# Recognizing a polar, acidic surface on a phosphate ABC transporter permease

A surface of serines, carboxylates and scattered hydrophobic side chains poses a chemical problem: a binder must cover the nonpolar patches while compensating polar groups for the water they lose. Here an antibody Fv faced such a site on a gammaproteobacterial phosphate ABC transporter permease, whose sequence below may represent a single domain.

Target: MIRIEKELTIINKLGLHARAATELVKLATSFSADILVQKDGKSVSANSVLGLMMLEGSQNKQVKVVCEGDDAEAAMEAIEALFSARFNEDE

Starting antibody: VH: QVQLVQSGAEVKKPGASVKVSCKGSGYDFSDGSIHWVRQAPGQRLEWIGEIELPYRIKKYNQKFKGRVTLTVDISASTAYMELSSLRSEDTAVYYCARALFTYDFNGVDIWGQGTLVTVSS VL: DVVMTQSPLSLPVTPGEPASISCRSSQSLLSILGTNKLNWYLQKPGQSPQLLIYGASNRASGVPDRFSGSGSGTDFTLKISRVEAEDVGVYYCMQYYDTPVTFGQGTKVEIK

Backbone model:
């Protein structure tokens, strides 16, 4: 059992809106690890588009991502890459 | 309807290899993962490993380390388990099973029909 | 490895009576999401396993409501409120909290 936590910055202009949250959910559901996203005392599953949107993650805000499972390292690496790629948005 | 259909029974000699196929239909095969589980006569179910799709993350029971290879052909919707250096103790029914990791459901739900592998001289 | 222990291993039942099966894990199966990584399966004679309960307490699609699961952490129970002839077979609990994925010994339910 592996647990990894990192704080990641939302760098895309529109933030964690519906399309970005959907991209994160698609990525998260590729892994068996449990994945939480936390902001401002709220903690939601990365498998829930509605949950992710309720965090109200805007550009330049940080979230804490927690991955727990045997593939947690692979999951975190993929999530970091998605954040760094602006959720595949041009800005 | 969701199905996993496995290749037919195999009879092998000690030292040989066997490759069991598992073809999925009725769902997007690139979702979730495929588990492999075996059941020797009169014994409990024993997990062999898992291949997570689409990133092809492989997990193996250490008991089988070095003898098991898990692969997938997404375009054919087929997963494969190859077990090498067969011994008589490897005689079992081998199952594939689907797992999903969605918000509504997380776990192993659909099993193939099983493939009997008999290892004898 | 997480050890899964079922009791009883053999459970003869009279049709229409309740049945209860216990499953204990050697460590907590409760995830950071607040879910228990514990499933129940029925393997009917000559068939592959079929999912009954996932996440300790959620009935899988198409499973009759006479089946229920309960428990958390290390102690789990499967109950059948009224056993029917079609319920015979071997029941397994399975943990998927940690690898290797492990199963209980099985509980053989049969009509007496």
């Amino acid at each position: 059992m592996i647990r990894i936590e990192k704080e990641l910055t939302i760098i895309n202009k529109l933030g964690l809106h519906a399309r970005a949250a959907t991209e994160l959910v698609k990525l998260a559901t590729s892994f068996s690890a449990d994945i939480l996203v936390q902001k401002d005392g709220k903690s939601v599953s990365a498998n829930s588009v509605l949950g992710l949107m309720m965090l109200e993650g805007s550009q330049n805000k940080q979230v804490k991502v927690v991955c727990e499972g045997d593939d947690a390292e692979a999951a975190m690496e993929a999530i970091e890459a998605l954040f760094s790629a602006r959720f595949n948005e041009d800005e | 309807q969701v199905q996993l259909v496995q290749s037919g029974a195999e009879v092998k000699k000690p030292g040989a290899s066997v490759k069991v196929s598992c073809k999925g239909s009725g769902y997007d095969f690139s979702d979730g993962s495929i588990h492999w589980v075996r059941q020797a006569p009169g014994q409990r179910l024993e997990w062999i490993g898992e291949i997570e799709l689409p990133y092809r993350i492989k997990k193996y029971n250490q008991k089988f380390k070095g003898r098991v290879t898990l692969t997938v052909d997404i375009s054919a919707s087929t997963a494969y388990m190859e077990l090498s250096s067969l011994r008589s103790e490897d005689t079992a029914v081998y199952y594939c099973a689907r797992a999903l990791f969605t918000y509504d459901f997380n776990g192993v739900d659909i099993w193939g029909q099983g493939t009997l592998v008999t290892v004898s001289s | 490895d997480v050890v899964m222990t079922q009791s009883p291993l053999s459970l003869p039942v009279t049709p229409g009576e309740p049945a209860s099966i216990s499953c204990r894990s050697s460590q907590s199966l409760l995830s950071i999401l607040g879910t228990n990584k514990l499933n129940w399966y029925l393997q009917k004679p000559g068939q592959s396993p079929q999912l009954l309960i996932y996440g300790a307490s959620n009935r899988a699609s198409g499973v009759p409501d006479r089946f229920s699961g309960s428990g958390s952490g290390t102690d789990f129970t499967l109950k059948i409120s009224r056993v029917e002839a079609e319920d015979v077979g071997v029941y397994y609990c399975m943990q998927y909290y940690d690898t290797p994925v492990t199963f209980g010994q099985g509980t053989k339910v049969e009509i007496k």

All structures and outcomes were computed, so better and worse describe predicted interfaces and not measured affinities. H: and L: mark the antibody's heavy and light chains, each numbered sequentially, and unprefixed residues belong to the target. Each trial modified the reference, the best design up to that point.

## Trial 1: H:E52L

In CDR-H2, H:E52 hydrogen-bonded to S32 and lay near the like-charged D71. With leucine, the modelled interface deteriorated. H:L52 rested against F31 and S32, and L:T99 lost its packing against D70. Relief from repulsion apparently did not repay the lost interactions in this setting.

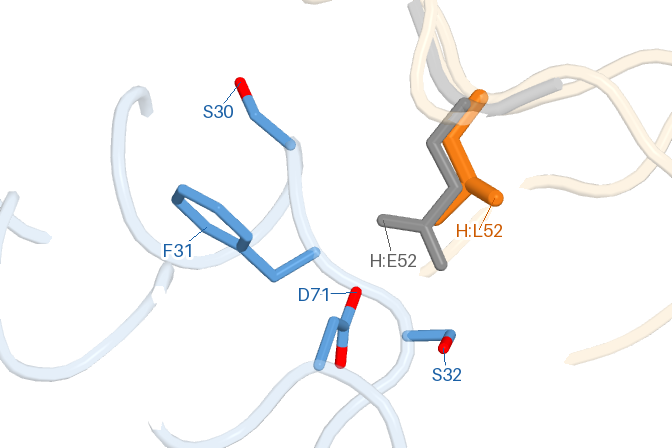
H:E52L is shown with the old side chain in gray, the new one in orange, and target residues S30, F31, S32 and D71 in blue. Here and below, any dashes link polar atoms that lie close in one sampled model; the text follows the consensus of the predictions, so the two can differ.

## Trial 2: H:L53F/L:K37T

H:L53 in CDR-H2 grazed S30, while L:K37 in CDR-L1 formed a salt bridge with D34. The variant was predicted to bind far worse and could not be placed reliably. Losing the charge pair was a plausible cause, although the bulkier phenylalanine may have contributed.

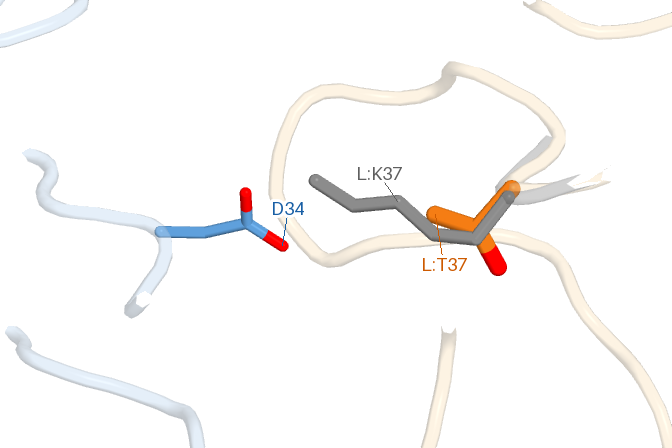
L:K37T is shown near D34, with the variant laid onto the reference pose.

## Trial 3: H:E52K/H:F101K

Lysines replaced H:E52, the partner of S32, and H:F101 in CDR-H3, whose ring covered T29, F31 and S32. The variant scored about level with the reference, which was retained. H:K52 met S30 and F31, H:K101 hydrogen-bonded to the backbones of F31 and A33, and L:Y97 bonded to E68. These gains may have offset packing lost by H:Y55 and H:I57.

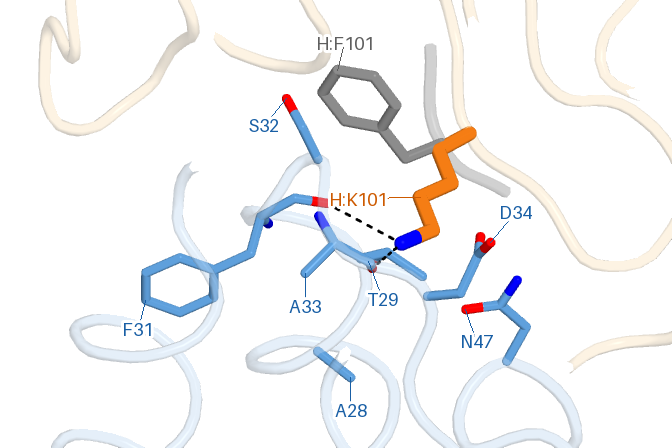
H:F101K is shown with T29, F31, S32, A33 and N47.

## Trial 4: H:E52L/H:F101H/H:Y103E

The S32 partner H:E52 and the ring over T29, F31 and S32 changed again, together with H:Y103, a CDR-H3 residue lying against N47 and S48. The modelled interaction got weaker. H:E103 gained a hydrogen bond to S48, but H:L52 offered only packing and H:H101 kept only T29. The smaller, more polar ring probably covered this patch less well.

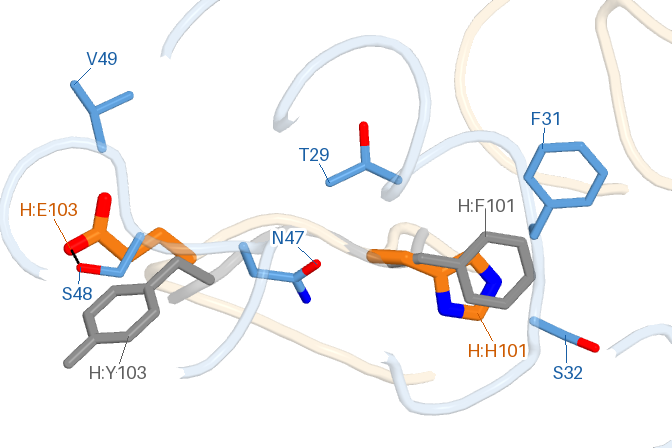
H:F101H and H:Y103E are shown with T29, F31, S32, N47 and S48.

## Trial 5: H:E52D

The glutamate that reached S32 was shortened by one methylene. This substitution was predicted to diminish binding sharply. No dependable pose emerged, but aspartate may have kept the charge penalty near D71 while falling short of S32.

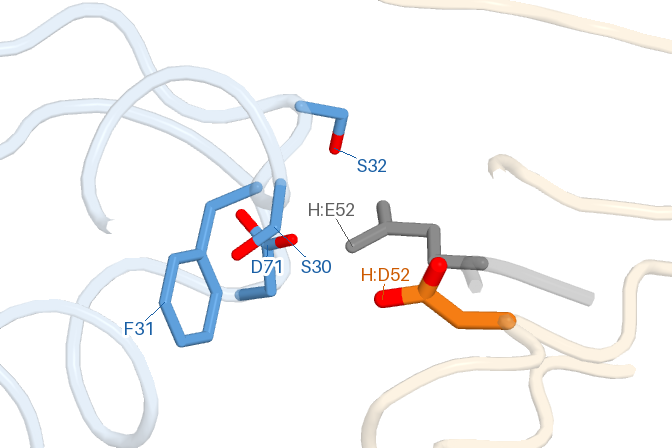
H:E52D is shown with S30, F31, S32 and D71.

## Trial 6: H:T102V/L:I32T

H:T102 in CDR-H3 lightly touched T29 and N47, whereas L:I32 in CDR-L1 lay across the strand residues D34, L36 and E68. The variant scored far below the reference, and its placement was uncertain. Threonine may have covered the strands poorly, though neither substitution was tested alone.

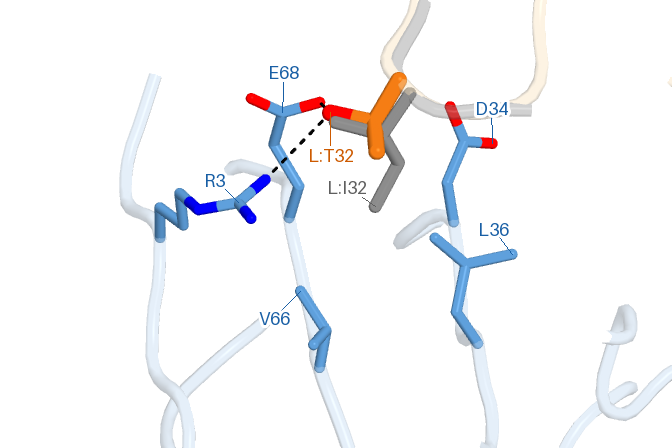
L:I32T is shown with R3, D34, L36, V66 and E68.

## Trial 7: H:Y103E

The tyrosine against N47 and S48 was now replaced on its own. The modelled interface improved, and this variant became the reference. Glutamate preserved both contacts and added a hydrogen bond to S48, suggesting that a flexible acceptor suited this polar loop better than an aromatic ring. The accompanying substitutions had probably masked this benefit in trial 4.

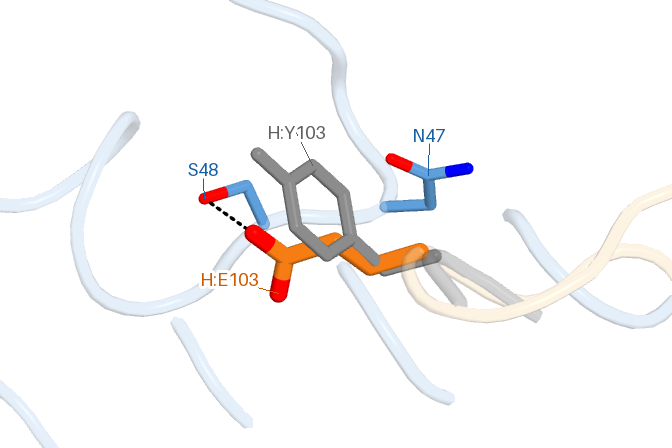
H:Y103E is shown beside N47 and S48.

## Trial 8: H:E52L/H:P54A/L:S31N

H:E52 still bonded to S32 near D71, H:P54 in CDR-H2 brushed S30, and L:S31 in CDR-L1 scarcely reached D34. The combination was predicted to bind far better, and all three substitutions were carried forward.

H:L52 packed against F31 and S32, L:N31 hydrogen-bonded to D34, and H:K59 gained a salt bridge with D71. Removing the glutamate may have freed that lysine to pair with the target. H:A54 remained peripheral, but replacing proline could have let the loop accommodate a leucine that had fared poorly before.

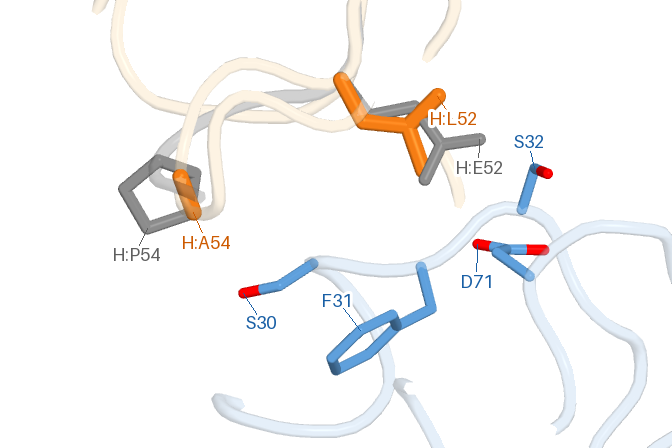
H:E52L and H:P54A are shown with S30, F31, S32 and D71.

## Trial 9: H:E103S/L:L33E

H:E103 engaged N47 and S48, while L:L33 in CDR-L1 covered D34, L36 and S45. The modelled interaction got much weaker, leaving no trustworthy pose. A carboxylate beside D34 and the hydrophobic L36 was probably unfavorable, and serine may have been too short to reach S48.

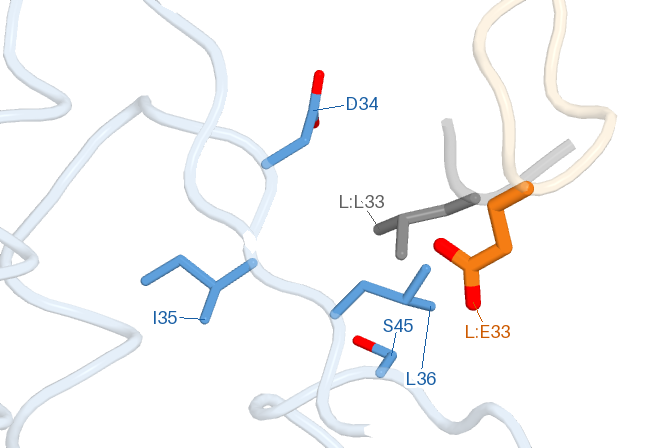
L:L33E is shown near D34, L36 and S45, with the variant superimposed on the reference pose.

## Trial 10: H:G32Q/H:Y55I/L:T99K

H:G32 in CDR-H1 skirted T29, H:Y55 in CDR-H2 leaned on S30 and F31, and L:T99 in CDR-L3 hydrogen-bonded to D70. The modelled interface deteriorated greatly. Although L:K99 formed a salt bridge with D70, H:Q32 found no stable partner and H:I55 kept only F31. H:L52 and H:K59 also lost contacts with S32, and H:I57 with D71, so a loosened CDR-H2 probably outweighed the new charge pair.

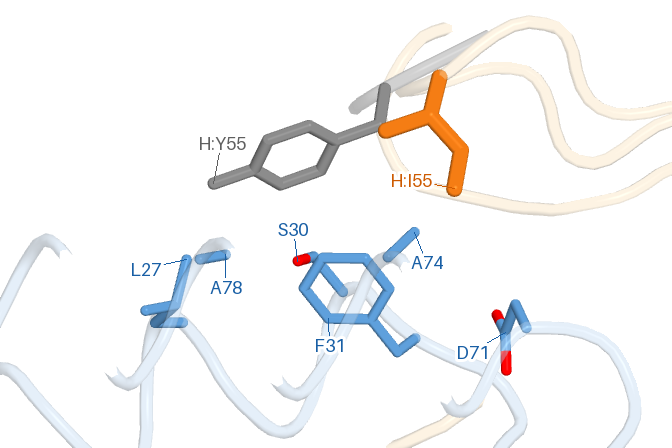
H:Y55I is shown with L27, S30, F31 and D71.

## Trial 11: L:N31S

The asparagine hydrogen-bonded to D34 was returned to serine. Predicted binding was essentially unchanged, and the reference kept asparagine. Serine hardly touched D34, implying that the bond added little and that the gain in trial 8 came mainly from the heavy-chain pair.

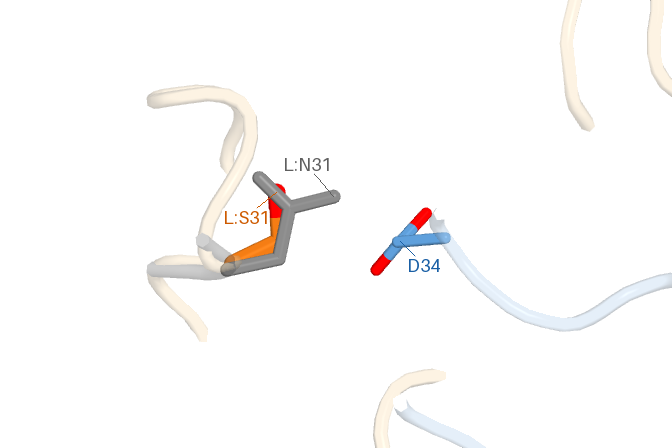
L:N31S is shown beside D34.

## Trial 12: H:L52S/L:L33V/L:D98I

H:L52 contacted F31 and S32, L:L33 spanned D34, L36 and S45, and L:D98 in CDR-L3 touched M1 near the like-charged D70. The variant scored far below the reference. H:S52 merely grazed S30, L:V33 retained only L36, and L:I98 stayed on M1. Elsewhere, the S48 hydrogen bond disappeared, as did some packing against F31 and D70. Shortening both leucines may have unsettled the wider interface.

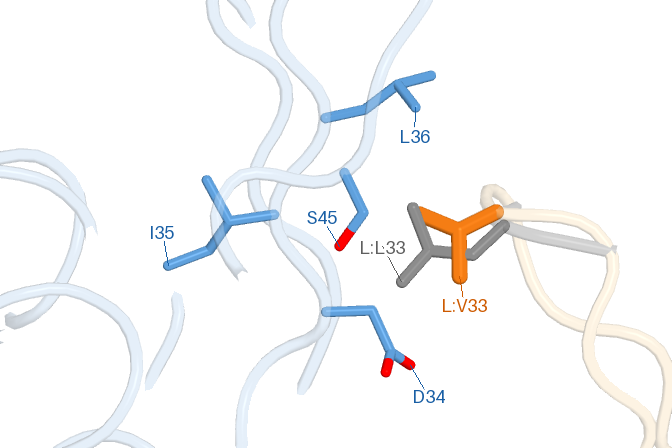
L:L33V is shown with D34, I35, L36 and S45.

## Trial 13: H:G32Y/H:L52V/H:F101M

These positions shared one patch: H:G32 bordered T29, H:L52 met F31 and S32, and H:F101 touched all three. The substitutions were predicted to diminish binding severely. Without a reliable pose, contacts could not distinguish crowding by tyrosine from lost packing at the other positions.

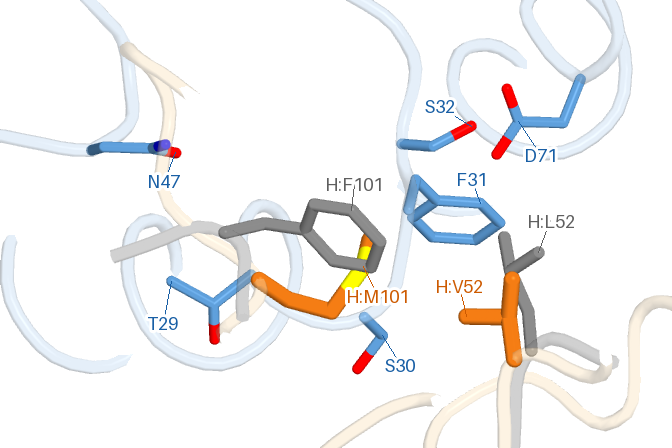
H:F101M and H:L52V are shown near T29, F31 and S32, with the variant laid onto the reference pose.

## Trial 14: L:T99Y

L:T99 both packed against D70 and hydrogen-bonded to it. With tyrosine, the antibody was predicted to bind worse. The packing survived but the bond did not, probably because the larger side chain carried its hydroxyl out of position.

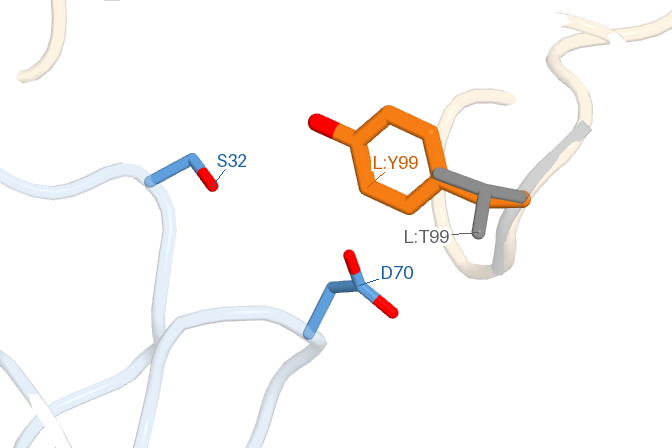
L:T99Y is shown with S32 and D70.

## Trial 15: H:Y55P/L:Y96Q

H:Y55 rested on S30 and F31, while L:Y96 in CDR-L3 had no persistent target contact. The modelled interaction got stronger, and both substitutions were kept. H:P55 held the same partners, L:Q96 made no lasting contact, and H:L52 shifted from F31 to D71. These contacts did not clearly explain the gain. Proline may have stiffened its loop usefully, or glutamine may have acted indirectly.

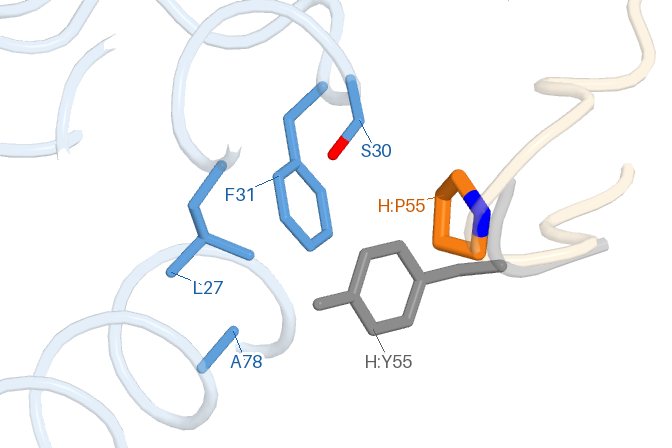
H:Y55P is shown with L27, S30, F31 and A78.

## The resulting antibody and the target's preferences

The best design came from trial 15 and carried H:E52L/H:P54A/H:Y55P/H:Y103E/L:S31N/L:Y96Q. It scored far above the start, with a confidently predicted interface.

Final antibody: VH: QVQLVQSGAEVKKPGASVKVSCKGSGYDFSDGSIHWVRQAPGQRLEWIGEILLAPRIKKYNQKFKGRVTLTVDISASTAYMELSSLRSEDTAVYYCARALFTEDFNGVDIWGQGTLVTVSS VL: DVVMTQSPLSLPVTPGEPASISCRSSQSLLNILGTNKLNWYLQKPGQSPQLLIYGASNRASGVPDRFSGSGSGTDFTLKISRVEAEDVGVYYCMQQYDTPVTFGQGTKVEIK

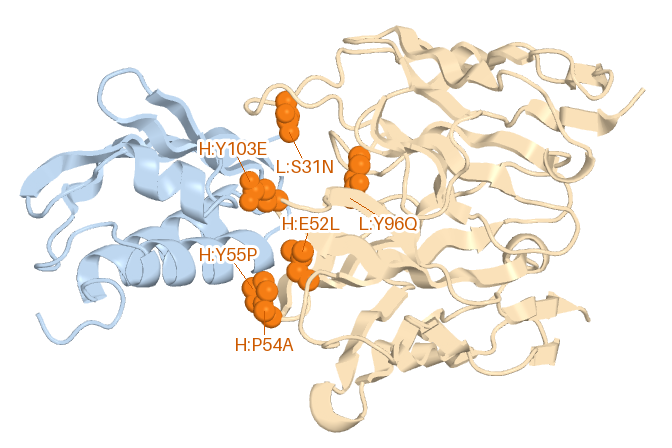
The final complex is shown with the target in pale blue, the antibody in pale orange, and side chains differing from the start as orange spheres.

The predictions favored nonpolar cover in two places: H:P55, H:I57 and H:F101 around F31, and L:I32 and L:L33 over the strands bearing D34, L36 and E68. Lysine at H:101 was tolerated in one combination, where it bonded to the target's backbone.

Around these patches, they favored polar partners of suitable reach: glutamate at H:103 for S48, lysine at H:59 for S32 and D71, and threonine at L:99 for D70. Either serine or asparagine served at L:31. Leucine at H:52 was favored only in designs that also carried H:A54 and H:E103.

The clearest choices to avoid were aspartate at H:52 and tyrosine at L:99. With less certainty, because the substitutions came in groups, the predictions also argued against removing L:K37 or making the hydrophobic residues of CDR-L1 smaller or more polar.